# Reading a nanobody interface, mutation by mutation

The starting design is a 120-residue nanobody modelled against a DUF982 domain-containing protein from the Rhizobium/Agrobacterium group.

Target sequence: MIRDAVVRVSADLNWNEPVSAVSRGLVLVTINGPAEAFDFLSNEWPARQGLIFEDARKAAMDALQGASRPADARSAFITACEDAGCLVRQIASR

Starting binder sequence: QVQLQESGGGLVQAGGSLRLSCAASGRTSSIDMYAWFRQTPGKEREFVAAIDLNDGKPLYADSVKGRLTISRGNAKNTVSLQMNVLKPDDTAVYYCAAGRGKHTIRFEYWGQGTQVTVSS

Co-folded model of the target and the binder:
Amino acid sequence: MIRDAVVRVSADLNWNEPVSAVSRGLVLVTINGPAEAFDFLSNEWPARQGLIFEDARKAAMDALQGASRPADARSAFITACEDAGCLVRQIASR
Amino acid sequence: QVQLQESGGGLVQAGGSLRLSCAASGRTSSIDMYAWFRQTPGKEREFVAAIDLNDGKPLYADSVKGRLTISRGNAKNTVSLQMNVLKPDDTAVYYCAAGRGKHTIRFEYWGQGTQVTVSS
């Protein structure tokens, strides 16, 4: 089933190190990969949607479609969160 | 069901320090995380820091790391925010918040806030 393979590819795209951010509703969210990043940008974004936001959303979608690396989506997402002031720094796990 | 009370706010000169405290009472056993937010007039509340009281792991807004330190307080169900090298931009009402969750933390309980004013 071609669609099953595509869905499993999105799960295989998760980042080794997640990114945490605070949503418009003041919810602390842990984002594990391009799929969750795309959802956060599309549905939970707490700031204006400028060029940096659009670049991050495109990078996440490109990673989901196999057109870019998941790490590129992660870097773009972090840059957007920094610009929006919603980035939360994670501490090392014990 | 959970009540939060902030203390330690006040007026301080730029470069000074303050220690905020938050005491939680009520049904605190269901709380997974305590946090500090702040708000200036005309702006939305801004996340500052959070801590899980079970393992003590702190989280910080990218903008405040290094100057503000969240920690467990000496008393049970108490959290503190140590604020060093204060700047006029740190002037705000500081709110204690408490929330539940694992992957997402929803902050359902809020204190009344304590004013911090940093004069230049």
């Amino acid at each position: 089933m071609i669609r099953d393979a595509v869905v499993r590819v999105s799960a295989d795209l998760n980042w080794n190190e997640p990114v945490s951010a605070v949503s418009r509703g003041l919810v602390l969210v842990t984002i594990n990969g391009p799929a969750e990043a795309f959802d956060f940008l599309s549905n939970e974004w707490p700031a204006r949607q400028g060029l940096i936001f659009e670049d991050a959303r495109k990078a996440a979608m490109d990673a989901l479609q196999g057109a870019s690396r998941p790490a590129d989506a992660r870097s773009a997402f972090i840059t957007a969160c920094e610009d929006a002031g919603c980035l939360v720094r994670q501490i090392a796990s014990r | 069901q959970v009540q939060l009370q902030e203390s330690g706010g006040g007026l301080v000169q730029a470069g000074g320090s303050l220690r905020l405290s938050c005491a939680a009472s009520g049904r605190t056993s269901s709380i997974d995380m305590y946090a500090w937010f702040r708000q200036t007039p005309g702006k939305e509340r801004e996340f500052v820091a959070a801590i899980d009281l079970n393992d003590g792991k702190p989280l910080y807004a990218d903008s405040v790391k290094g100057r503000l330190t969240i920690s467990r307080g000496n008393a049970k169900n108490t959290v503190s925010l140590q604020m060093n090298v204060l700047k006029p931009d740190d002037t705000a009402v500081y709110y204690c918040a408490a929330g539940r969750g694992k992957h997402t933390i929803r902050f359902e309980y809020w204190g009344q806030g304590t004013q911090v004013t940093v004069s230049s």

Numbering runs sequentially along each chain, without an antibody scheme. The binder's CDR3 loop pairs backbone to backbone with a target strand at Leu28 and Thr30, while framework residues Tyr60 and Asp62 hold a target loop at Arg89 and Leu87. Binder Phe37, Phe47 and Trp110 cover nonpolar target side chains.

All structures and binding effects here are computed estimates that await experimental confirmation. Mutations always refer to the binder.

## 1. H103K

Q: In CDR3, His103 makes a backbone hydrogen bond with target Thr30. Is it true that H103K leaves predicted binding unaffected?

A: No, it rises, and this variant becomes the best design so far. Lys103 keeps that bond, adds another to the Thr30 backbone and forms a salt bridge with target Glu36, which likely explains the gain.

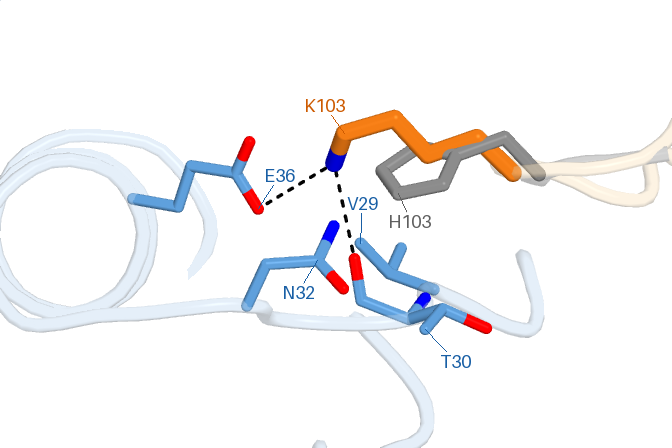
H103K near target Thr30 and Glu36, with the old side chain gray, the new one orange and target residues blue. Here and below, any dashes link polar atoms that lie close in one sampled model; a bond that most other predictions lack is treated as absent in the text.

## 2. K57I and T104R

Q: Lys57 in CDR2 grazes target Gln90, and Thr104 in CDR3 rests on target Val29. What do K57I and T104R do to the complex's predicted strength?

A: They strengthen it, and both are kept. Ile57 packs against Gln90, while Arg104 lies across target Val27 and Val29 and pairs with target Glu44. Either the packing or the charge pairing could be responsible.

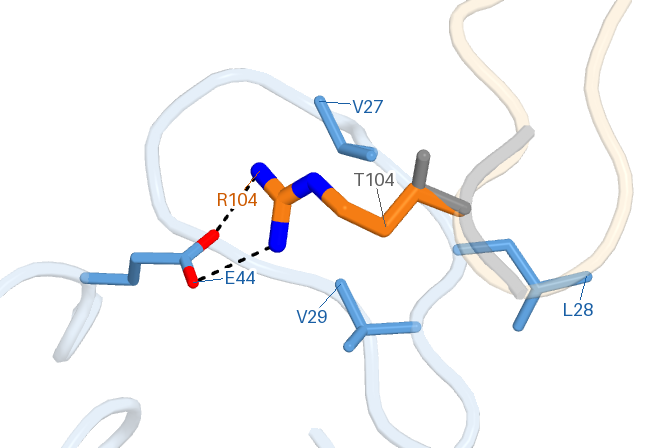
T104R beside target Val27, Val29 and Glu44.

## 3. L59F and F107A

Q: Leu59 in CDR2 contacts target Val88 and Gln90, and Phe107 in CDR3 covers target Leu28. Is L59F with F107A enhancing, neutral or detrimental for predicted affinity?

A: Strongly detrimental, so neither is kept. Phe59 additionally reaches target Ser20 and Leu28, but Ala107 only brushes target Leu26. Losing the ring at 107 may outweigh the added contacts.

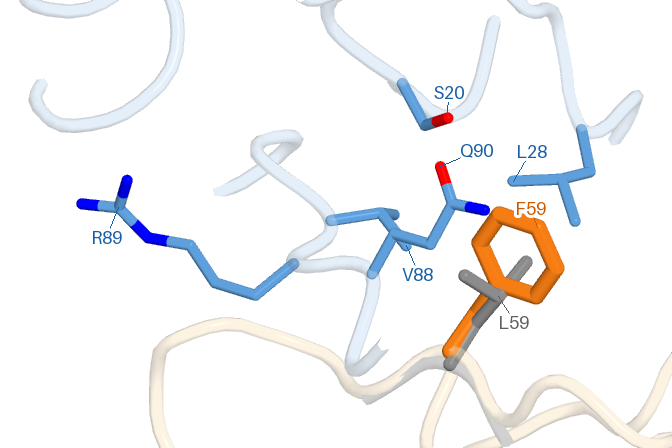
L59F among target Ser20, Leu28, Val88 and Gln90.

## 4. I57T and K103P

Q: Binder Ile57 meets target Gln90, and binder Lys103 engages target Thr30 and Glu36. Do I57T and K103P damage predicted binding?

A: They do, severely, and are discarded. Thr57 still meets Gln90, but Pro103 loses the backbone bond and salt bridge. Proline has neither an amide hydrogen nor a charge, which plausibly contributes.

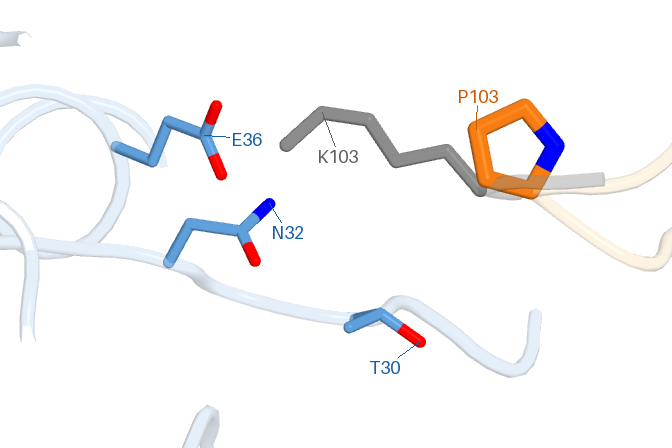
K103P near target Thr30, Asn32 and Glu36.

## 5. K103P

Q: Binder Lys103 again starts out bonded to target Thr30 and Glu36. Is predicted binding lower or higher after K103P alone?

A: Lower, so lysine stays. The same two interactions vanish. The drop is smaller than in variant 4, suggesting that I57T also costs something there.

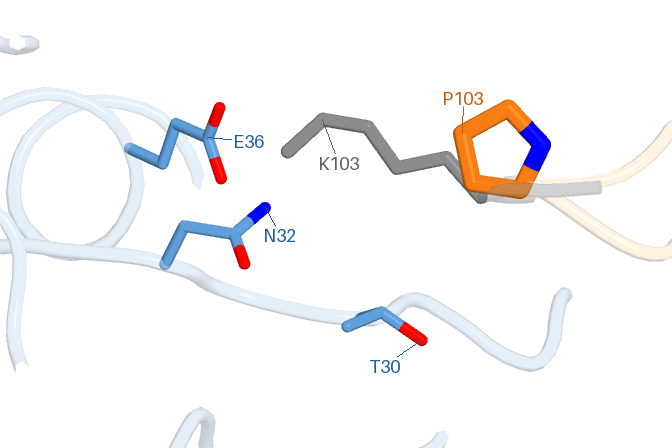
K103P beside target Thr30 and Glu36.

## 6. P58T

Q: Pro58 in CDR2 skims target Arg89, Gln90 and Ile91. Is it true that P58T leaves predicted binding unaffected?

A: Yes, essentially, and proline stays. Thr58 gains hydrogen bonds to the Ile91 backbone, but these may merely replace bonds to water.

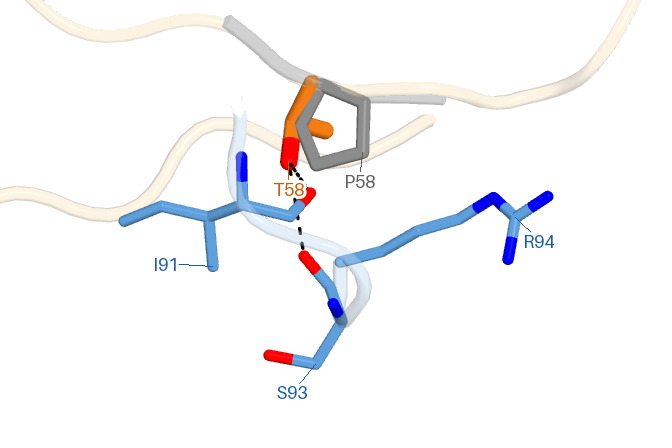
P58T near target Ile91, Ser93 and Arg94.

## 7. P58V and F107L

Q: Binder Pro58 lies loosely against the target loop, and binder Phe107 rests on target Leu28. What do P58V and F107L do to the complex's modelled strength?

A: They weaken it and are dropped. Val58 gains a backbone bond with target Ile91, while Leu107 only grazes target Leu26. Lost packing on Leu28 is the likelier cause.

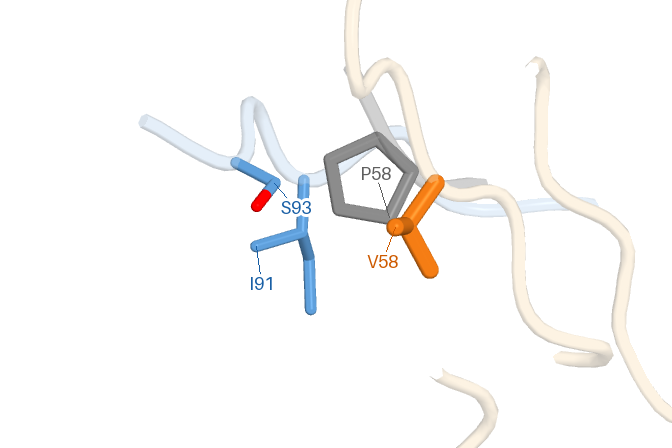
P58V near target Ile91 and Ser93.

## 8. M33I and P58S

Q: Met33 in CDR1 now has little contact with target Leu28, and binder Pro58 skims the target loop. Is M33I with P58S predicted to be enhancing, neutral or detrimental?

A: Neutral, and neither is kept. Ile33 remains marginal, and Ser58 hydrogen-bonds to the backbone of target Ile91, again without evident benefit.

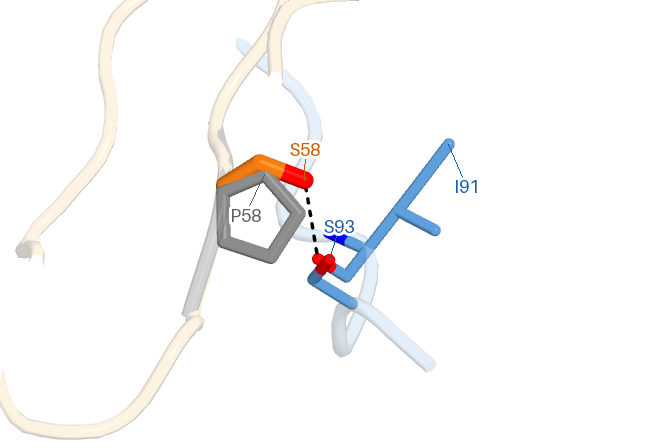
P58S beside target Ile91 and Ser93.

## 9. K102G

Q: Lys102 in CDR3 has no lasting target contact. Does K102G damage predicted binding?

A: It doesn't; predicted binding is stable, and lysine stays. Gly102 also makes no consistent contact, so this side chain seems dispensable.

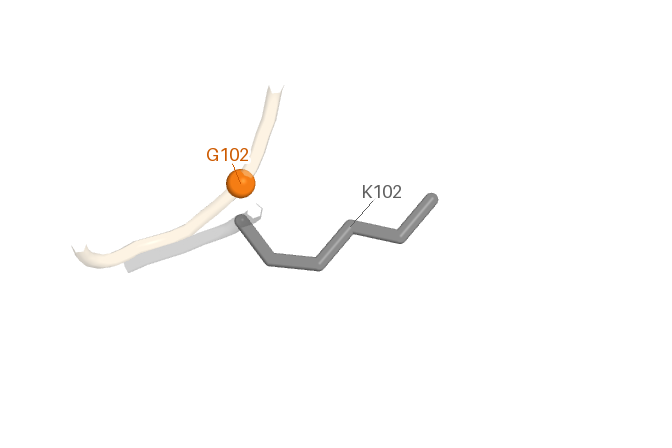
K102G, with no target residue near enough to draw.

## 10. P58D

Q: Binder Pro58 lightly touches target Arg89 through Ile91. Is computed binding lower or higher after P58D?

A: Neither, so the best design so far stands. Asp58 makes a backbone bond with Ile91, and the position appears to tolerate even a charge.

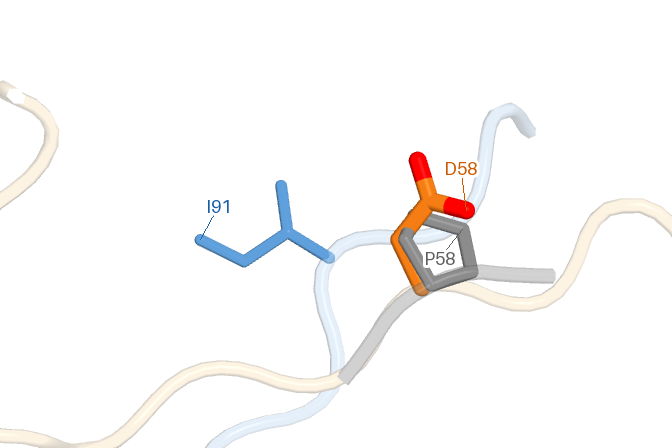
P58D beside target Ile91.

## 11. P58Y and I105W

Q: Binder Pro58 brushes the target loop, while Ile105 in CDR3 both packs against target Leu28 and pairs with its backbone. Is it true that P58Y and I105W leave predicted binding unaffected?

A: No, it drops, and both are discarded. Tyr58 bonds to the backbone of target Ile91, and Trp105 keeps both Leu28 interactions. The contacts don't explain the loss, though bulk may matter.

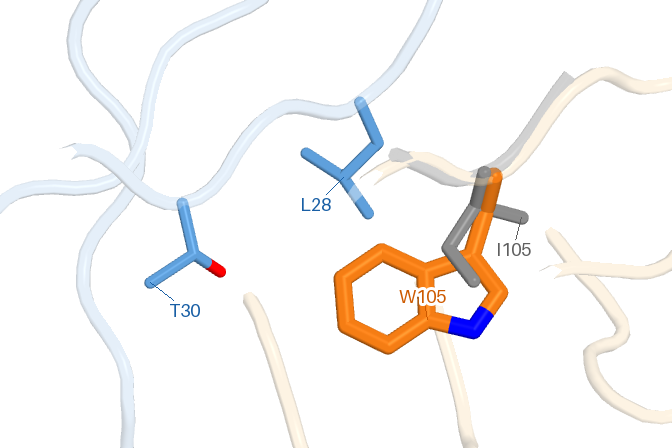
I105W near target Leu28 and Thr30.

## 12. D32N and I105V

Q: Asp32 in CDR1 makes no stable target contact, and binder Ile105 sits against target Leu28. What do D32N and I105V do to the complex's predicted strength?

A: They strengthen it, and both carry forward. Asn32 stays off the interface. Val105 retains only the backbone bond, while binder Met33 and Leu59 now pack against Leu28. A smaller side chain may let its neighbours settle, or removing the charge at 32 may help.

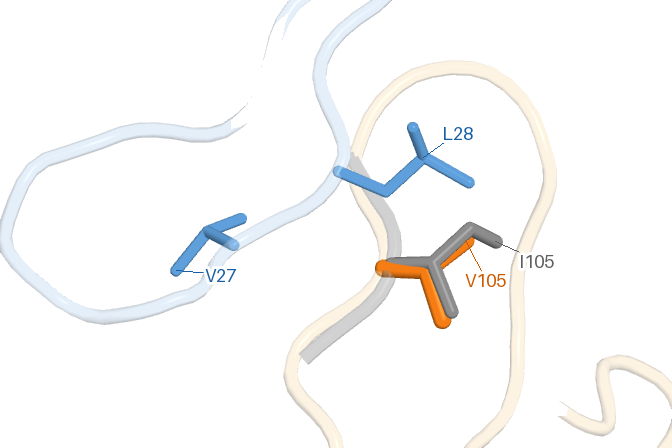
I105V beside target Val27 and Leu28.

## 13. K103H and R104T

Q: Binder Lys103 and Arg104 form salt bridges with target Glu36 and Glu44. Is reverting them through K103H and R104T enhancing, neutral or detrimental for predicted affinity?

A: Detrimental, so the reversions are dropped. His103 still bonds to target Thr30, but Thr104 scarcely reaches the strand. Both salt bridges disappear, a likely cause.

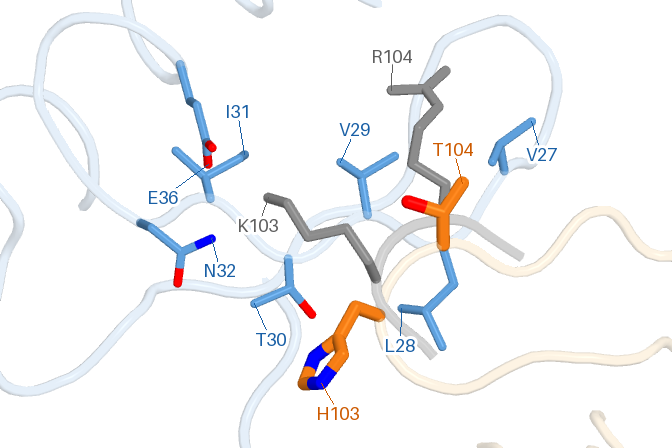
K103H and R104T along target Val27 through Asn32, with Glu36.

## 14. L59I and K103L

Q: Binder Leu59 contacts target Leu28, Val88 and Gln90, and binder Lys103 engages target Thr30 and Glu36. Is predicted binding lower or higher after L59I and K103L?

A: Lower, and neither is kept. Ile59 loses Gln90, while Leu103 keeps the backbone pairing but cannot form the salt bridge. Either loss could matter.

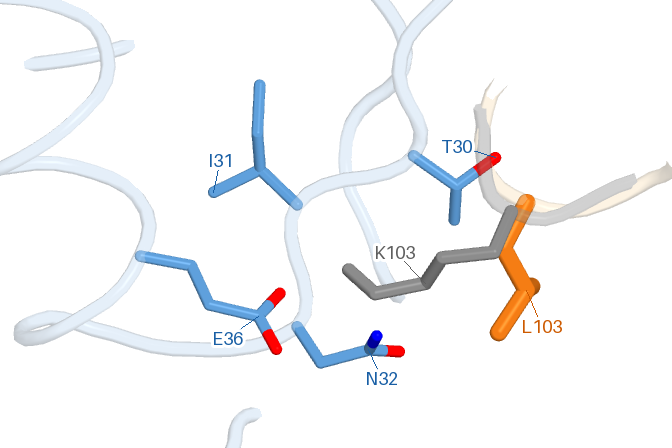
K103L near target Thr30 and Glu36.

## 15. F107D

Q: Binder Phe107 covers target Leu28. Is it true that F107D leaves predicted binding unaffected?

A: No, it falls sharply, so phenylalanine stays. The variant cannot be placed reliably on the target, leaving its contacts unknown. A charge beside nonpolar Leu28 is probably costly.

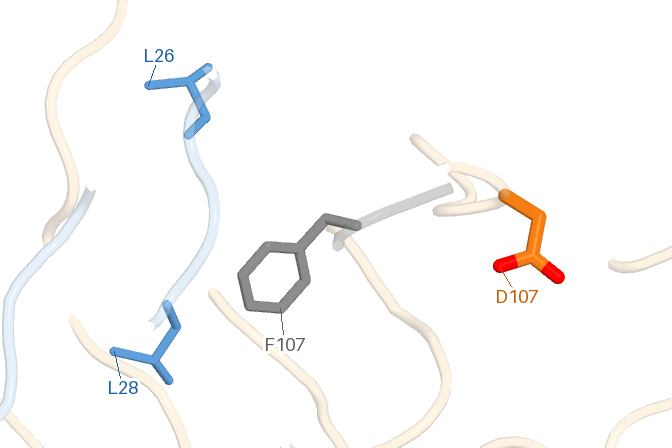
F107D near target Leu26 and Leu28, with the variant overlaid on the earlier design's pose.

## 16. M33L and V105T

Q: Binder Met33 packs against target Leu28, whose backbone pairs with binder Val105. Do M33L and V105T damage predicted binding?

A: They do, and are discarded. Thr105 keeps the backbone bond, but Leu33 hardly reaches Leu28, and binder Leu59 loses its packing there. Poorer cover of that leucine may be responsible.

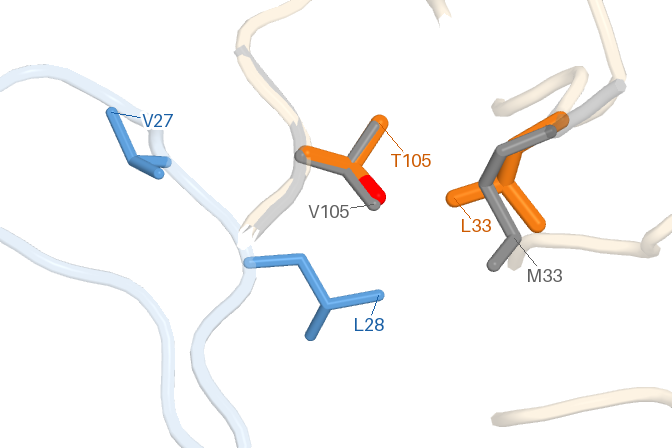
V105T and M33L near target Val27 and Leu28.

## 17. P58T and K102G

Q: Binder Pro58 grazes target Arg89 and Gln90, and binder Lys102 now brushes target Thr30. What do P58T and K102G do to the complex's computed strength?

A: Nothing notable, and neither is kept. Thr58 gains a backbone bond with target Ile91, and Gly102 has no lasting contact. Both positions again look permissive.

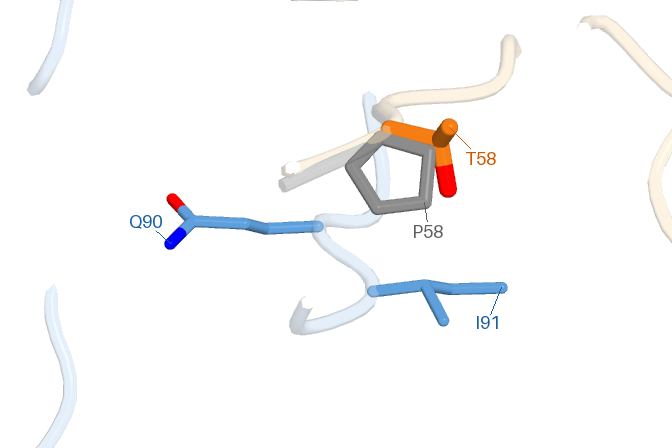
P58T beside target Gln90 and Ile91.

## 18. A50W

Q: Ala50 in CDR2 just reaches target Leu28. Is A50W enhancing, neutral or detrimental for predicted affinity?

A: Strongly detrimental, so alanine stays. Trp50 packs against target Leu28 and Val88, but binder Met33 loses Leu28 and binder Asp62 releases target Leu87. The large ring probably wedges the surfaces apart.

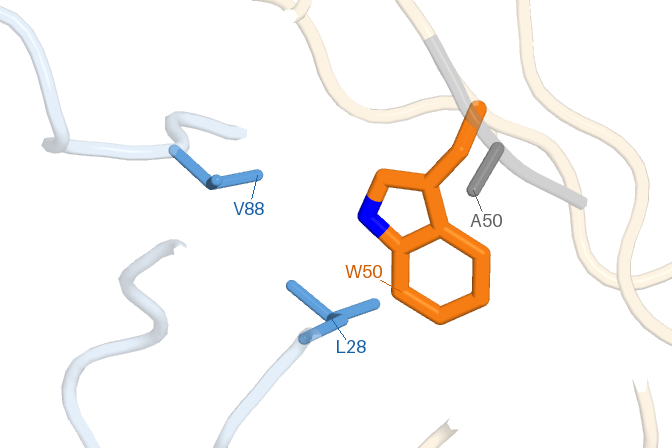
A50W near target Leu28 and Val88.

## 19. R104G and V105D

Q: Binder Arg104 engages target Val27, Val29 and Glu44, and binder Val105 pairs with target Leu28. Is predicted binding lower or higher after R104G and V105D?

A: Much lower, and both are dropped. The Glu44 salt bridge and the backbone bonds to target Leu28 and Thr30 disappear. Glycine and aspartate both favor strands poorly, so CDR3 may peel away.

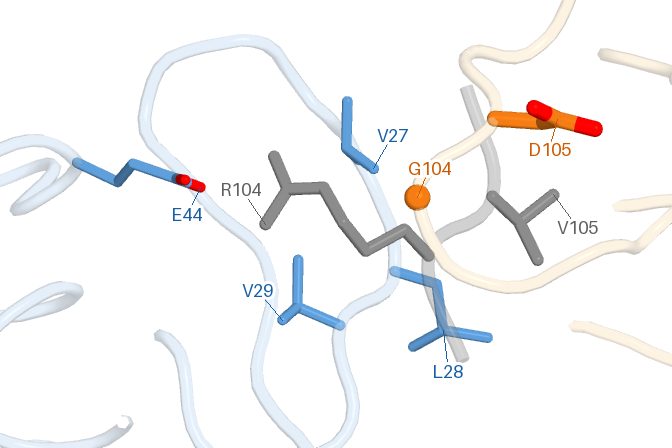
R104G and V105D near target Val27, Leu28, Val29 and Glu44.

## What this target wants from a binder

The overall best is variant 12, carrying D32N, K57I, H103K, T104R and I105V. Its predicted binding is far better than the starting design's, and its interface is modelled with confidence.

Final sequence: QVQLQESGGGLVQAGGSLRLSCAASGRTSSINMYAWFRQTPGKEREFVAAIDLNDGIPLYADSVKGRLTISRGNAKNTVSLQMNVLKPDDTAVYYCAAGRGKKRVRFEYWGQGTQVTVSS

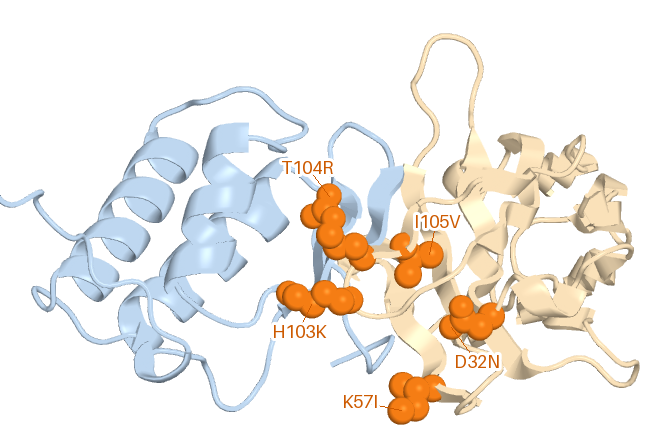
The final complex, with the target pale blue, the binder pale orange and side chains that differ from the start as orange spheres.

The predictions favor a CDR3 that pairs with the target strand at Leu28 and Thr30, with long, positive side chains at binder positions 103 and 104 reaching target Glu36 and Glu44. Of the retained mutations, only H103K shows its benefit in isolation.

They also favor a fitted nonpolar cover over target Leu28, built from binder Phe107, Met33 and Leu59, with compact valine at 105 and small alanine at 50. Binder Ile57 packs against target Gln90, while binder Tyr60 and Asp62 hold the same loop. These last two, like the framework aromatics over target Val22, Leu26 and Val88, remain untested. Binder positions 58 and 102 tolerate several changes without predicted gain.

The predictions argue against proline at 103, bulk at 50 and negative charge at 107. Combined mutations also caution against shrinking 107, removing the charge at 104, or making 105 bulky or polar.